Engineer: The target is a Cthe-2314-like HEPN domain-containing protein from Pseudomonadota: MEQPSAYHELGRFIVEFQLAEAALTDLLILMAKADDEAIRILINELSYSQRVKATDVMFARFVDLRRQLDPVEKDGFHCLMVEFGKLGERRNEIVHSKYTSWSNDEGSSGLLRENSRLRASKGTREEREEKLLPHVLTDDFRHLSTALNQLEGFRQKIIEWMNP

The starting design is a 73-residue minibinder: DREALDRFADAASSGGLARQFRRAWRRVRNSGASPESLRAARSFMRVFIEFIDFSPDERRALLRLVEELERER

In silico complex, binder last:
Amino acid sequence: MEQPSAYHELGRFIVEFQLAEAALTDLLILMAKADDEAIRILINELSYSQRVKATDVMFARFVDLRRQLDPVEKDGFHCLMVEFGKLGERRNEIVHSKYTSWSNDEGSSGLLRENSRLRASKGTREEREEKLLPHVLTDDFRHLSTALNQLEGFRQKIIEWMNP
Amino acid sequence: DREALDRFADAASSGGLARQFRRAWRRVRNSGASPESLRAARSFMRVFIEFIDFSPDERRALLRLVEELERER
């Protein structure tokens, strides 16, 4: 099976990252119990990181207001929000970088990512650069997919808890 | 450069964030939301003000905005 190019995997990660913003927004709307459009207008003023924090806080309040719910759910949800935070940092690294093509004598190819905010005088070459082979970006996509699947699990729980 | 830092701080002032949310709230009112939905949306906004890590100046500006919105009829 041919391995997808680093360009393909990069594009897939960036395009699919929009699903994380959408999923967080949908969960906030669900928990707010107000007109969807009104809440969406307010959420649009939040950065991705602010949406992650807002979702974490809103879920904790949701659980706290319902005595029948196990407080451990807040721990699991918070851990998931930490993962969404890491994904946001990864996306920021990717979009604030300079890219050049890279290949070696063995037929491997990918992208060389250089952090556009770092100066050569401030870091080592390893701190400035990352070789993005296709599997590195595939792993990023798997991290995103896993987090999204886990968030969908919590969304279904919330729906069930709201409609016992 | 100190002047550049000062200009950045001014651009990030608490007034700018409050203006953004005031614009957004005007759009919420114009969305046709019911009075109950407007009350829920204000409660939602208050959660952000109380629990998101805003600066003290930002928090004061946003709380003033919410209080103004609660007095609207």

How does it sit?

Analyst: All the structures and binding effects here come from computation, not measurement. The binder's helices 2 and 3 cover a largely helical, hydrophobic patch. On helix 3, F44 nestles among target L28, I39, L42, I43 and M58, while V47, F48 and F51 extend the contact over target L46, A54 and V57. On helix 2, V28 meets target A38, I41 and L42, and F21 and A24 lie against target E45.

Engineer: Taking residues as the binder's unless we say target, what do A41R and F48N do in helix 3?

Analyst: They are predicted to destabilize the complex. A41 grazes target I39 and L42, and F48 rests on target L46 and A54. The variant has no reliable pose, but either polar replacement plausibly clashes with this oily surface. The starting design remains the parent sequence, the best so far.

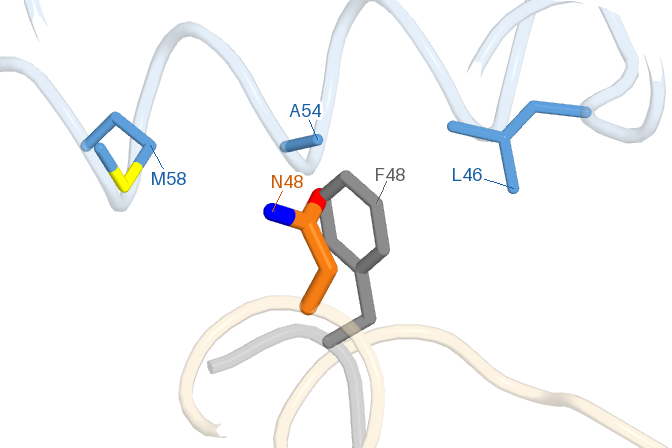
F48N is shown with target L46, A54 and M58, with the old side chain gray, the new one orange and target residues blue. The close-ups each come from a single predicted structure, whose polar contacts are dashed; the description keeps to bonds found in a majority of the models.

Engineer: What about W25T and R27E in helix 2?

Analyst: Predicted affinity decreases, so neither is kept. W25 lightly touches target L42 and R27 lies on target I41, whereas the variant cannot be placed with confidence. Losing the large ring or bringing an acid near target E45 could be responsible.

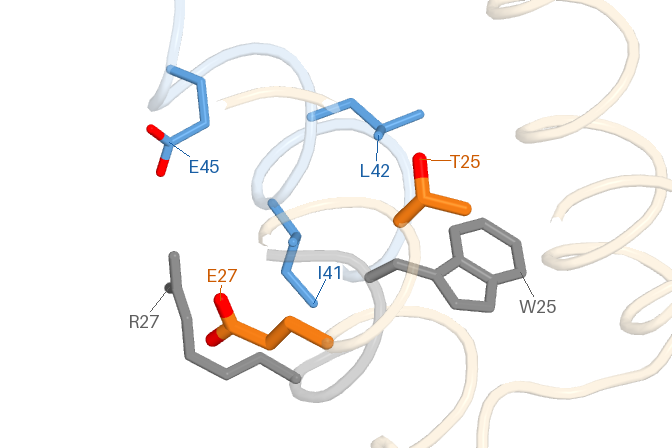
R27E and W25T are shown with target I41, L42 and E45.

Engineer: And V28M, A41N and F44I together?

Analyst: This variant is predicted to destabilize the complex and is dropped. Its pose is uncertain. V28 and F44 both fit against the hydrophobic surface around target L42, so reshaping them may spoil that fit, though the polar N41 could also contribute.

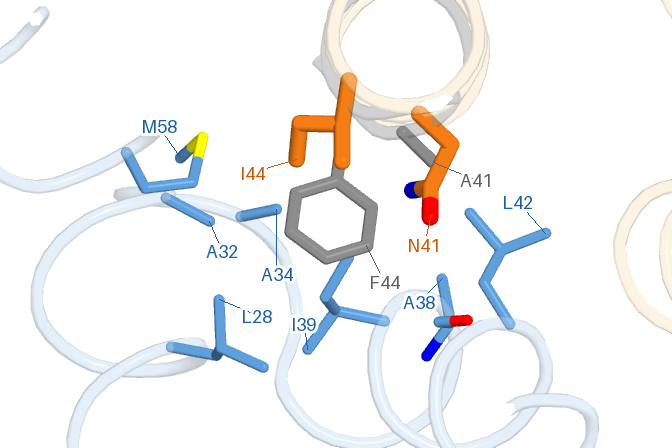
F44I and A41N appear with target residues including I39, L42 and M58.

Engineer: How does F51H in helix 3 fare?

Analyst: Predicted affinity increases, and H51 enters the parent sequence. Both rings rest on target V57, so the contacts don't explain the gain. A smaller, more polar ring may suit the edge of the patch.

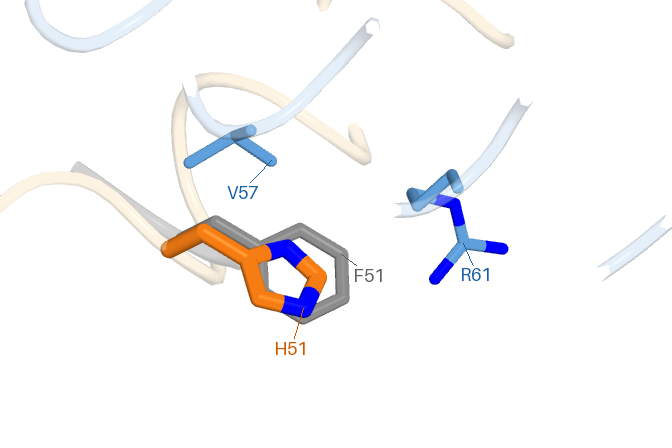
F51H is shown with target V57 and R61.

Engineer: What does V47F do, one turn earlier?

Analyst: It is predicted to destabilize the complex, so V47 stays. Valine contacts target M58 and R61, and the ring contacts target V57 and M58. R23 gains a salt bridge to target E45, but R27, S37 and A40 lose their respective contacts with target I41, D35 and A34. Accommodating the ring seems costly here.

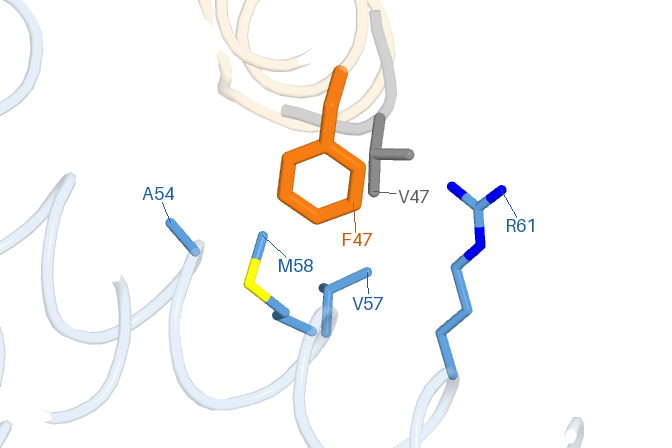
V47F is shown with target A54, V57, M58 and R61.

Engineer: What about Q20R and R26K in helix 2?

Analyst: The pair is predicted to stabilize the complex and is carried forward. Q20 only brushes target E45, while the longer, positive R20 lies against it and forms a salt bridge. L17 also reaches target E45 and L46, and F21 reaches target L42. Position 26 has no lasting contact either way, so the charge pairing is a plausible cause, though the swaps aren't separated.

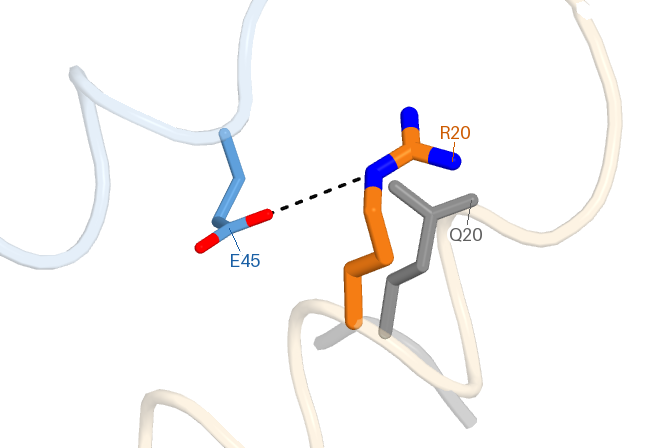
Q20R is shown with target E45.

Engineer: And V28I and S31T in helix 2, with I52A in the loop after helix 3?

Analyst: Predicted affinity increases, and all three join the parent sequence. I28 keeps target A38 and I41 but leaves target L42, position 31 remains a glancing contact, and A52 mostly withdraws from target K53. The binder shifts: R23 replaces R20 in bridging to target E45, A24 meets target L42, and L17 loses its recent contacts. No single swap can take the credit.

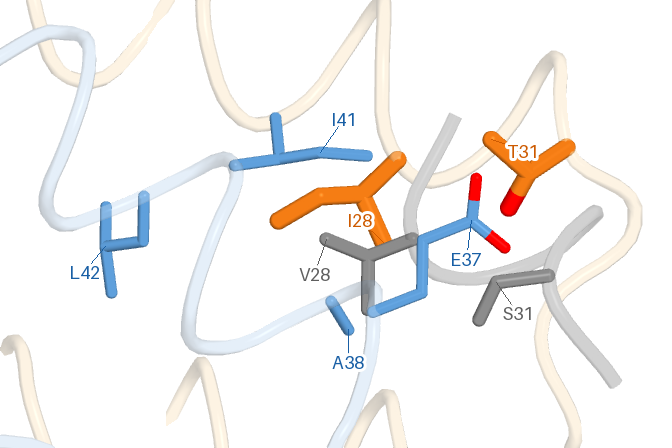
V28I and S31T appear with target E37, A38, I41 and L42.

Engineer: What happens with S37V and V47F in helix 3?

Analyst: Predicted affinity decreases, and both are discarded. V37 leans on target D35 but lacks the hydroxyl of S37, which hydrogen-bonds to target D36. F47 adds target V57, while F44 loses target L28. The missing hydrogen bond or the added bulk could be the cost.

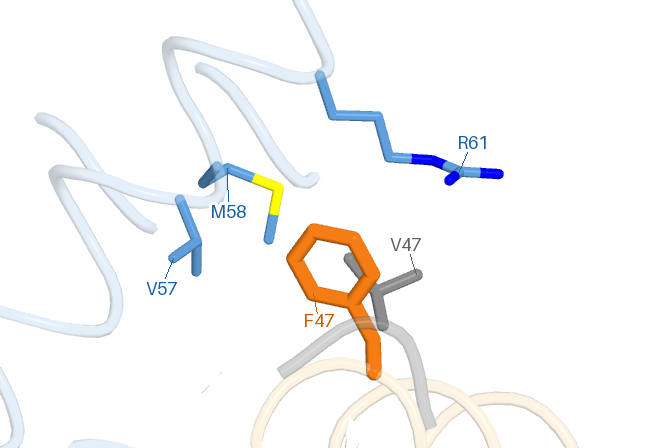
V47F is shown with target V57, M58 and R61.

Engineer: And E67A in helix 4?

Analyst: Predicted affinity is essentially unchanged, and the parent sequence keeps E67. Neither side chain makes lasting contact with the target, which probably explains the indifference.

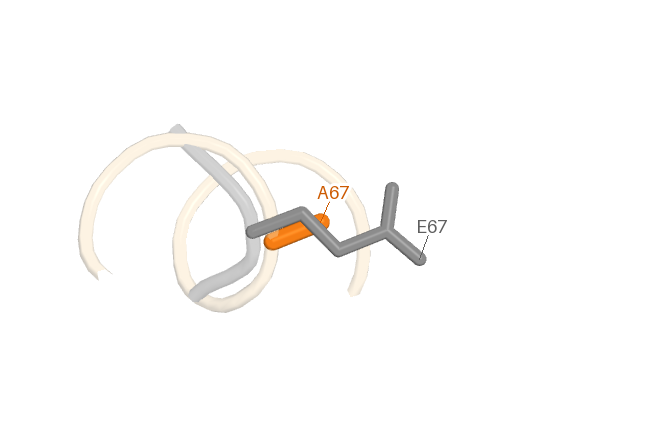
E67A is shown, with no target residue close enough to draw.

Engineer: What does the loop swap D53G do?

Analyst: It is predicted to destabilize the complex and is not kept. Both residues merely skim target K53, yet the binder moves. The target E45 salt bridge passes from R23 to R20, and contact with target L42 from A24 to I28. Glycine may loosen the loop, but its own contacts offer no explanation.

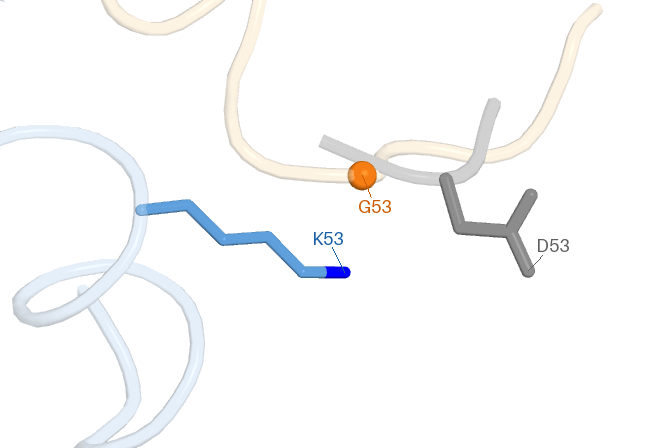
D53G is shown with target K53, with the old binder laid onto the new pose.

Engineer: How about R27Y in helix 2?

Analyst: Predicted affinity decreases, so R27 stays. In this parent sequence it forms a salt bridge with target E45, whereas tyrosine finds no steady partner. F44 also loses target L28 and I43. New hydrophobic contacts from F21 and I28 apparently don't compensate, suggesting that positive charge matters here.

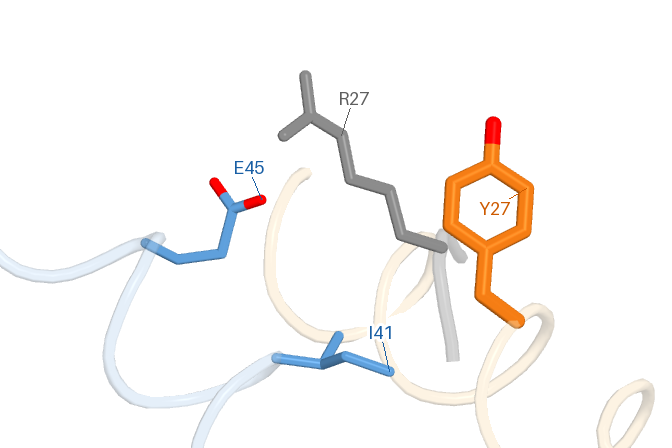
R27Y is shown with target I41 and E45.

Engineer: And L17H with R20H, earlier in that helix?

Analyst: Predicted affinity decreases sharply, and the variant is dropped. R20 hydrogen-bonds to the backbone of target E45, which H20 scarcely reaches, and H17 loses leucine's light touch on target L46. The pose changes, taking A24 off target L42. Histidine, mostly neutral yet polar, may replace neither arginine's reach nor leucine's oily surface.

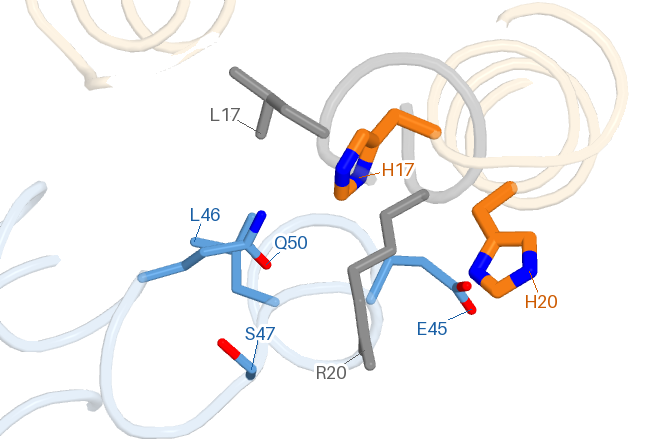
R20H and L17H appear with target E45, L46, S47 and Q50.

Engineer: What about D10A in helix 1 with F21Q in helix 2?

Analyst: They are predicted to destabilize the complex severely, so neither is kept. No dependable pose emerges. D10 has no steady target contact, while F21 lies on target L42, making the lost ring the likelier cause, though it isn't isolated.

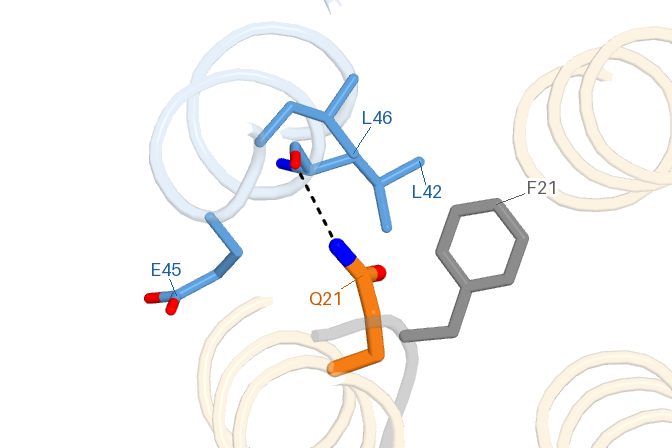
F21Q is shown with target L42, E45 and L46.

Engineer: How do A40Q and V47F fare in helix 3?

Analyst: Together they are predicted to stabilize the complex, and both enter the parent sequence. Position 40 moves from target I39 to target A34. F47 keeps target M58 and trades target R61 for target A54 and V57. As the binder shifts, R20 takes over the target E45 salt bridge from R23, and I28 replaces F21 on target L42. Since V47F lowers predicted affinity in earlier variants, its value seems to depend on the surrounding sequence and pose.

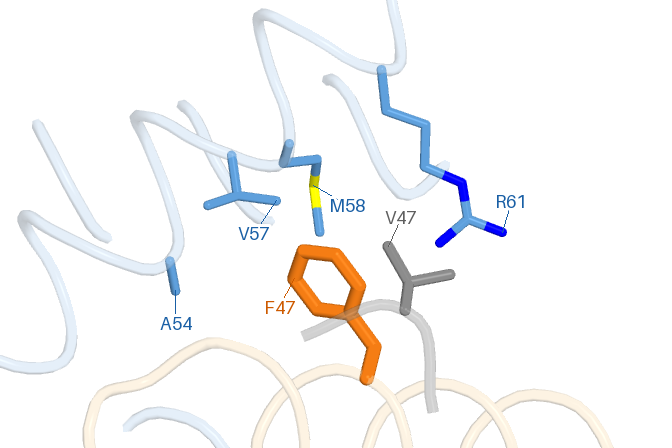
V47F appears with target A54, V57, M58 and R61.

Engineer: And F48L, next door?

Analyst: Predicted affinity increases, and L48 is carried forward. Phenylalanine touches target L42, I43, L46 and A54, of which leucine keeps only L46. However, F21 and F44 now reach target L42, and Q40 hydrogen-bonds to the backbone of target D35. A smaller side chain that is still hydrophobic, unlike the earlier asparagine, may let its neighbors settle closer.

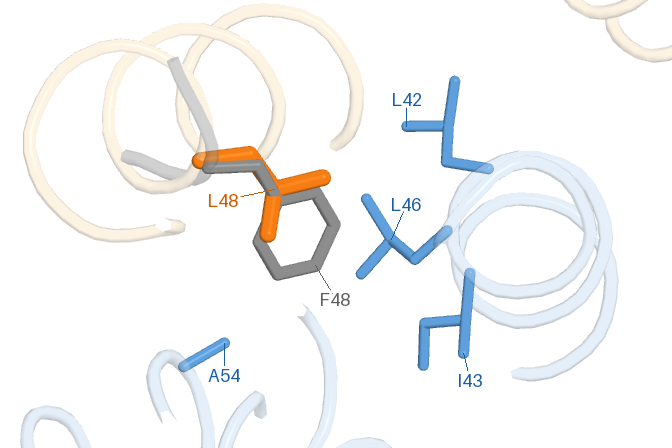
F48L is shown with target L42, I43, L46 and A54.

Engineer: What do S37P, H51Y and A52L do?

Analyst: They are predicted to destabilize the complex and are set aside. P37 still touches target D35 but loses serine's hydrogen bond to it. Y51 stays on target V57, and L52 presses on target Q50, K53 and A54, which alanine hardly reaches. Meanwhile F44, D53 and F54 lose target A32, K53 and L46, respectively, so the extra bulk may displace useful contacts.

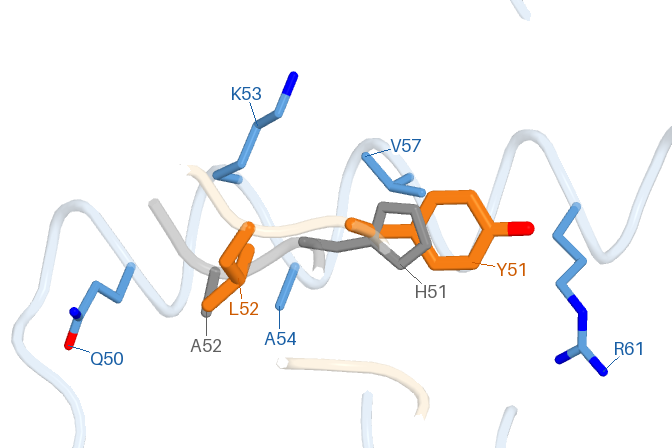
H51Y and A52L appear with target Q50, K53, A54, V57 and R61.

Engineer: What about F44R in helix 3 with E58L in helix 4?

Analyst: Predicted affinity decreases greatly, and the parent sequence stands. F44 sits among target A32, I39, L42, I43 and M58, while E58 only grazes target Q50. The variant has no trustworthy pose. Burying a charge in that hydrophobic cluster is the probable problem, though E58L may contribute.

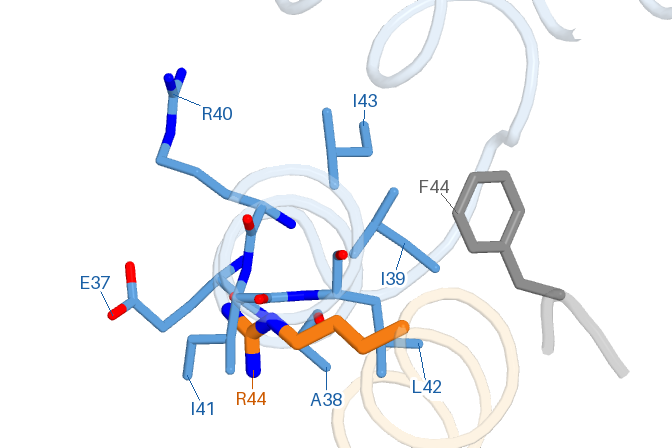
F44R is laid onto the earlier design's pose, with target residues including I39, L42 and I43.

Engineer: And A52K with D53S in the loop?

Analyst: This pair is predicted to destabilize the complex strongly and is rejected. K52 loses alanine's faint contacts, and S53 touches target K53 as aspartate does. R20 and F21 gain contacts, but F44 loses target A32. Adding a positive charge and removing a negative one beside target K53 may be unfavorable, though the contacts alone don't explain so large a drop.

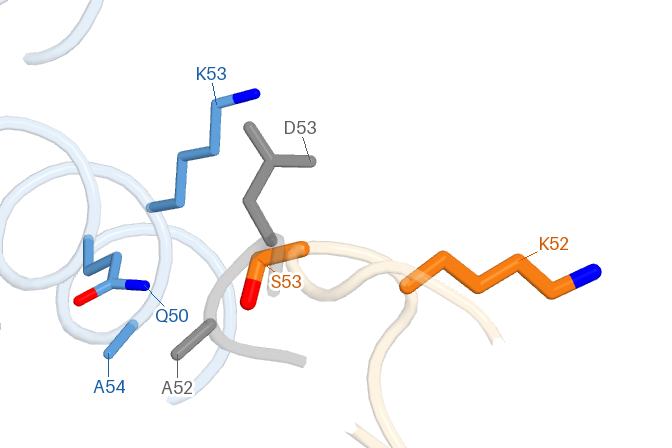
D53S and A52K are shown with target Q50, K53 and A54.

Engineer: Which design comes out best overall?

Analyst: It has this sequence: DREALDRFADAASSGGLARRFRRAWKRIRNTGASPESLRQARSFMRFLIEHADFSPDERRALLRLVEELERER

It carries Q20R, R26K, V28I, S31T, A40Q, V47F, F48L, F51H and I52A. Its predicted affinity is far above that of the starting design, and its interface is modelled with confidence.

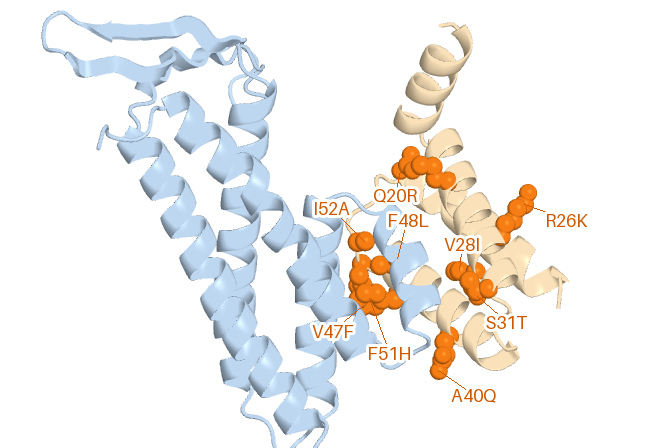
The whole final complex is shown with the target pale blue, the binder pale orange and the side chains that differ from the start as orange spheres.

Engineer: So what does this target want from a binder?

Analyst: The predictions favor a hydrophobic center with a polar rim. In the center, F44 fills the cluster around target I39, L42, I43 and M58, F21 and I28 cover target L42, and leucine suits position 48, against target L46. F47 can span target A54, V57, M58 and R61, but is favored only in the variant that also brings Q40.

At the rim, they favor arginines at 20 and 27 to pair with target E45, and hydrogen-bonding S37 and Q40 beside target D35. At the other end, they favor histidine at 51 on target V57, a small residue at 52 and aspartate at 53 near target K53.

They argue against polar or charged side chains at 21, 41, 44 and 48, against losing the arginines or serine's hydrogen bond, and against bulk or positive charge at 52. Much of that rests on combined swaps, so the lesson for any one position remains an inference.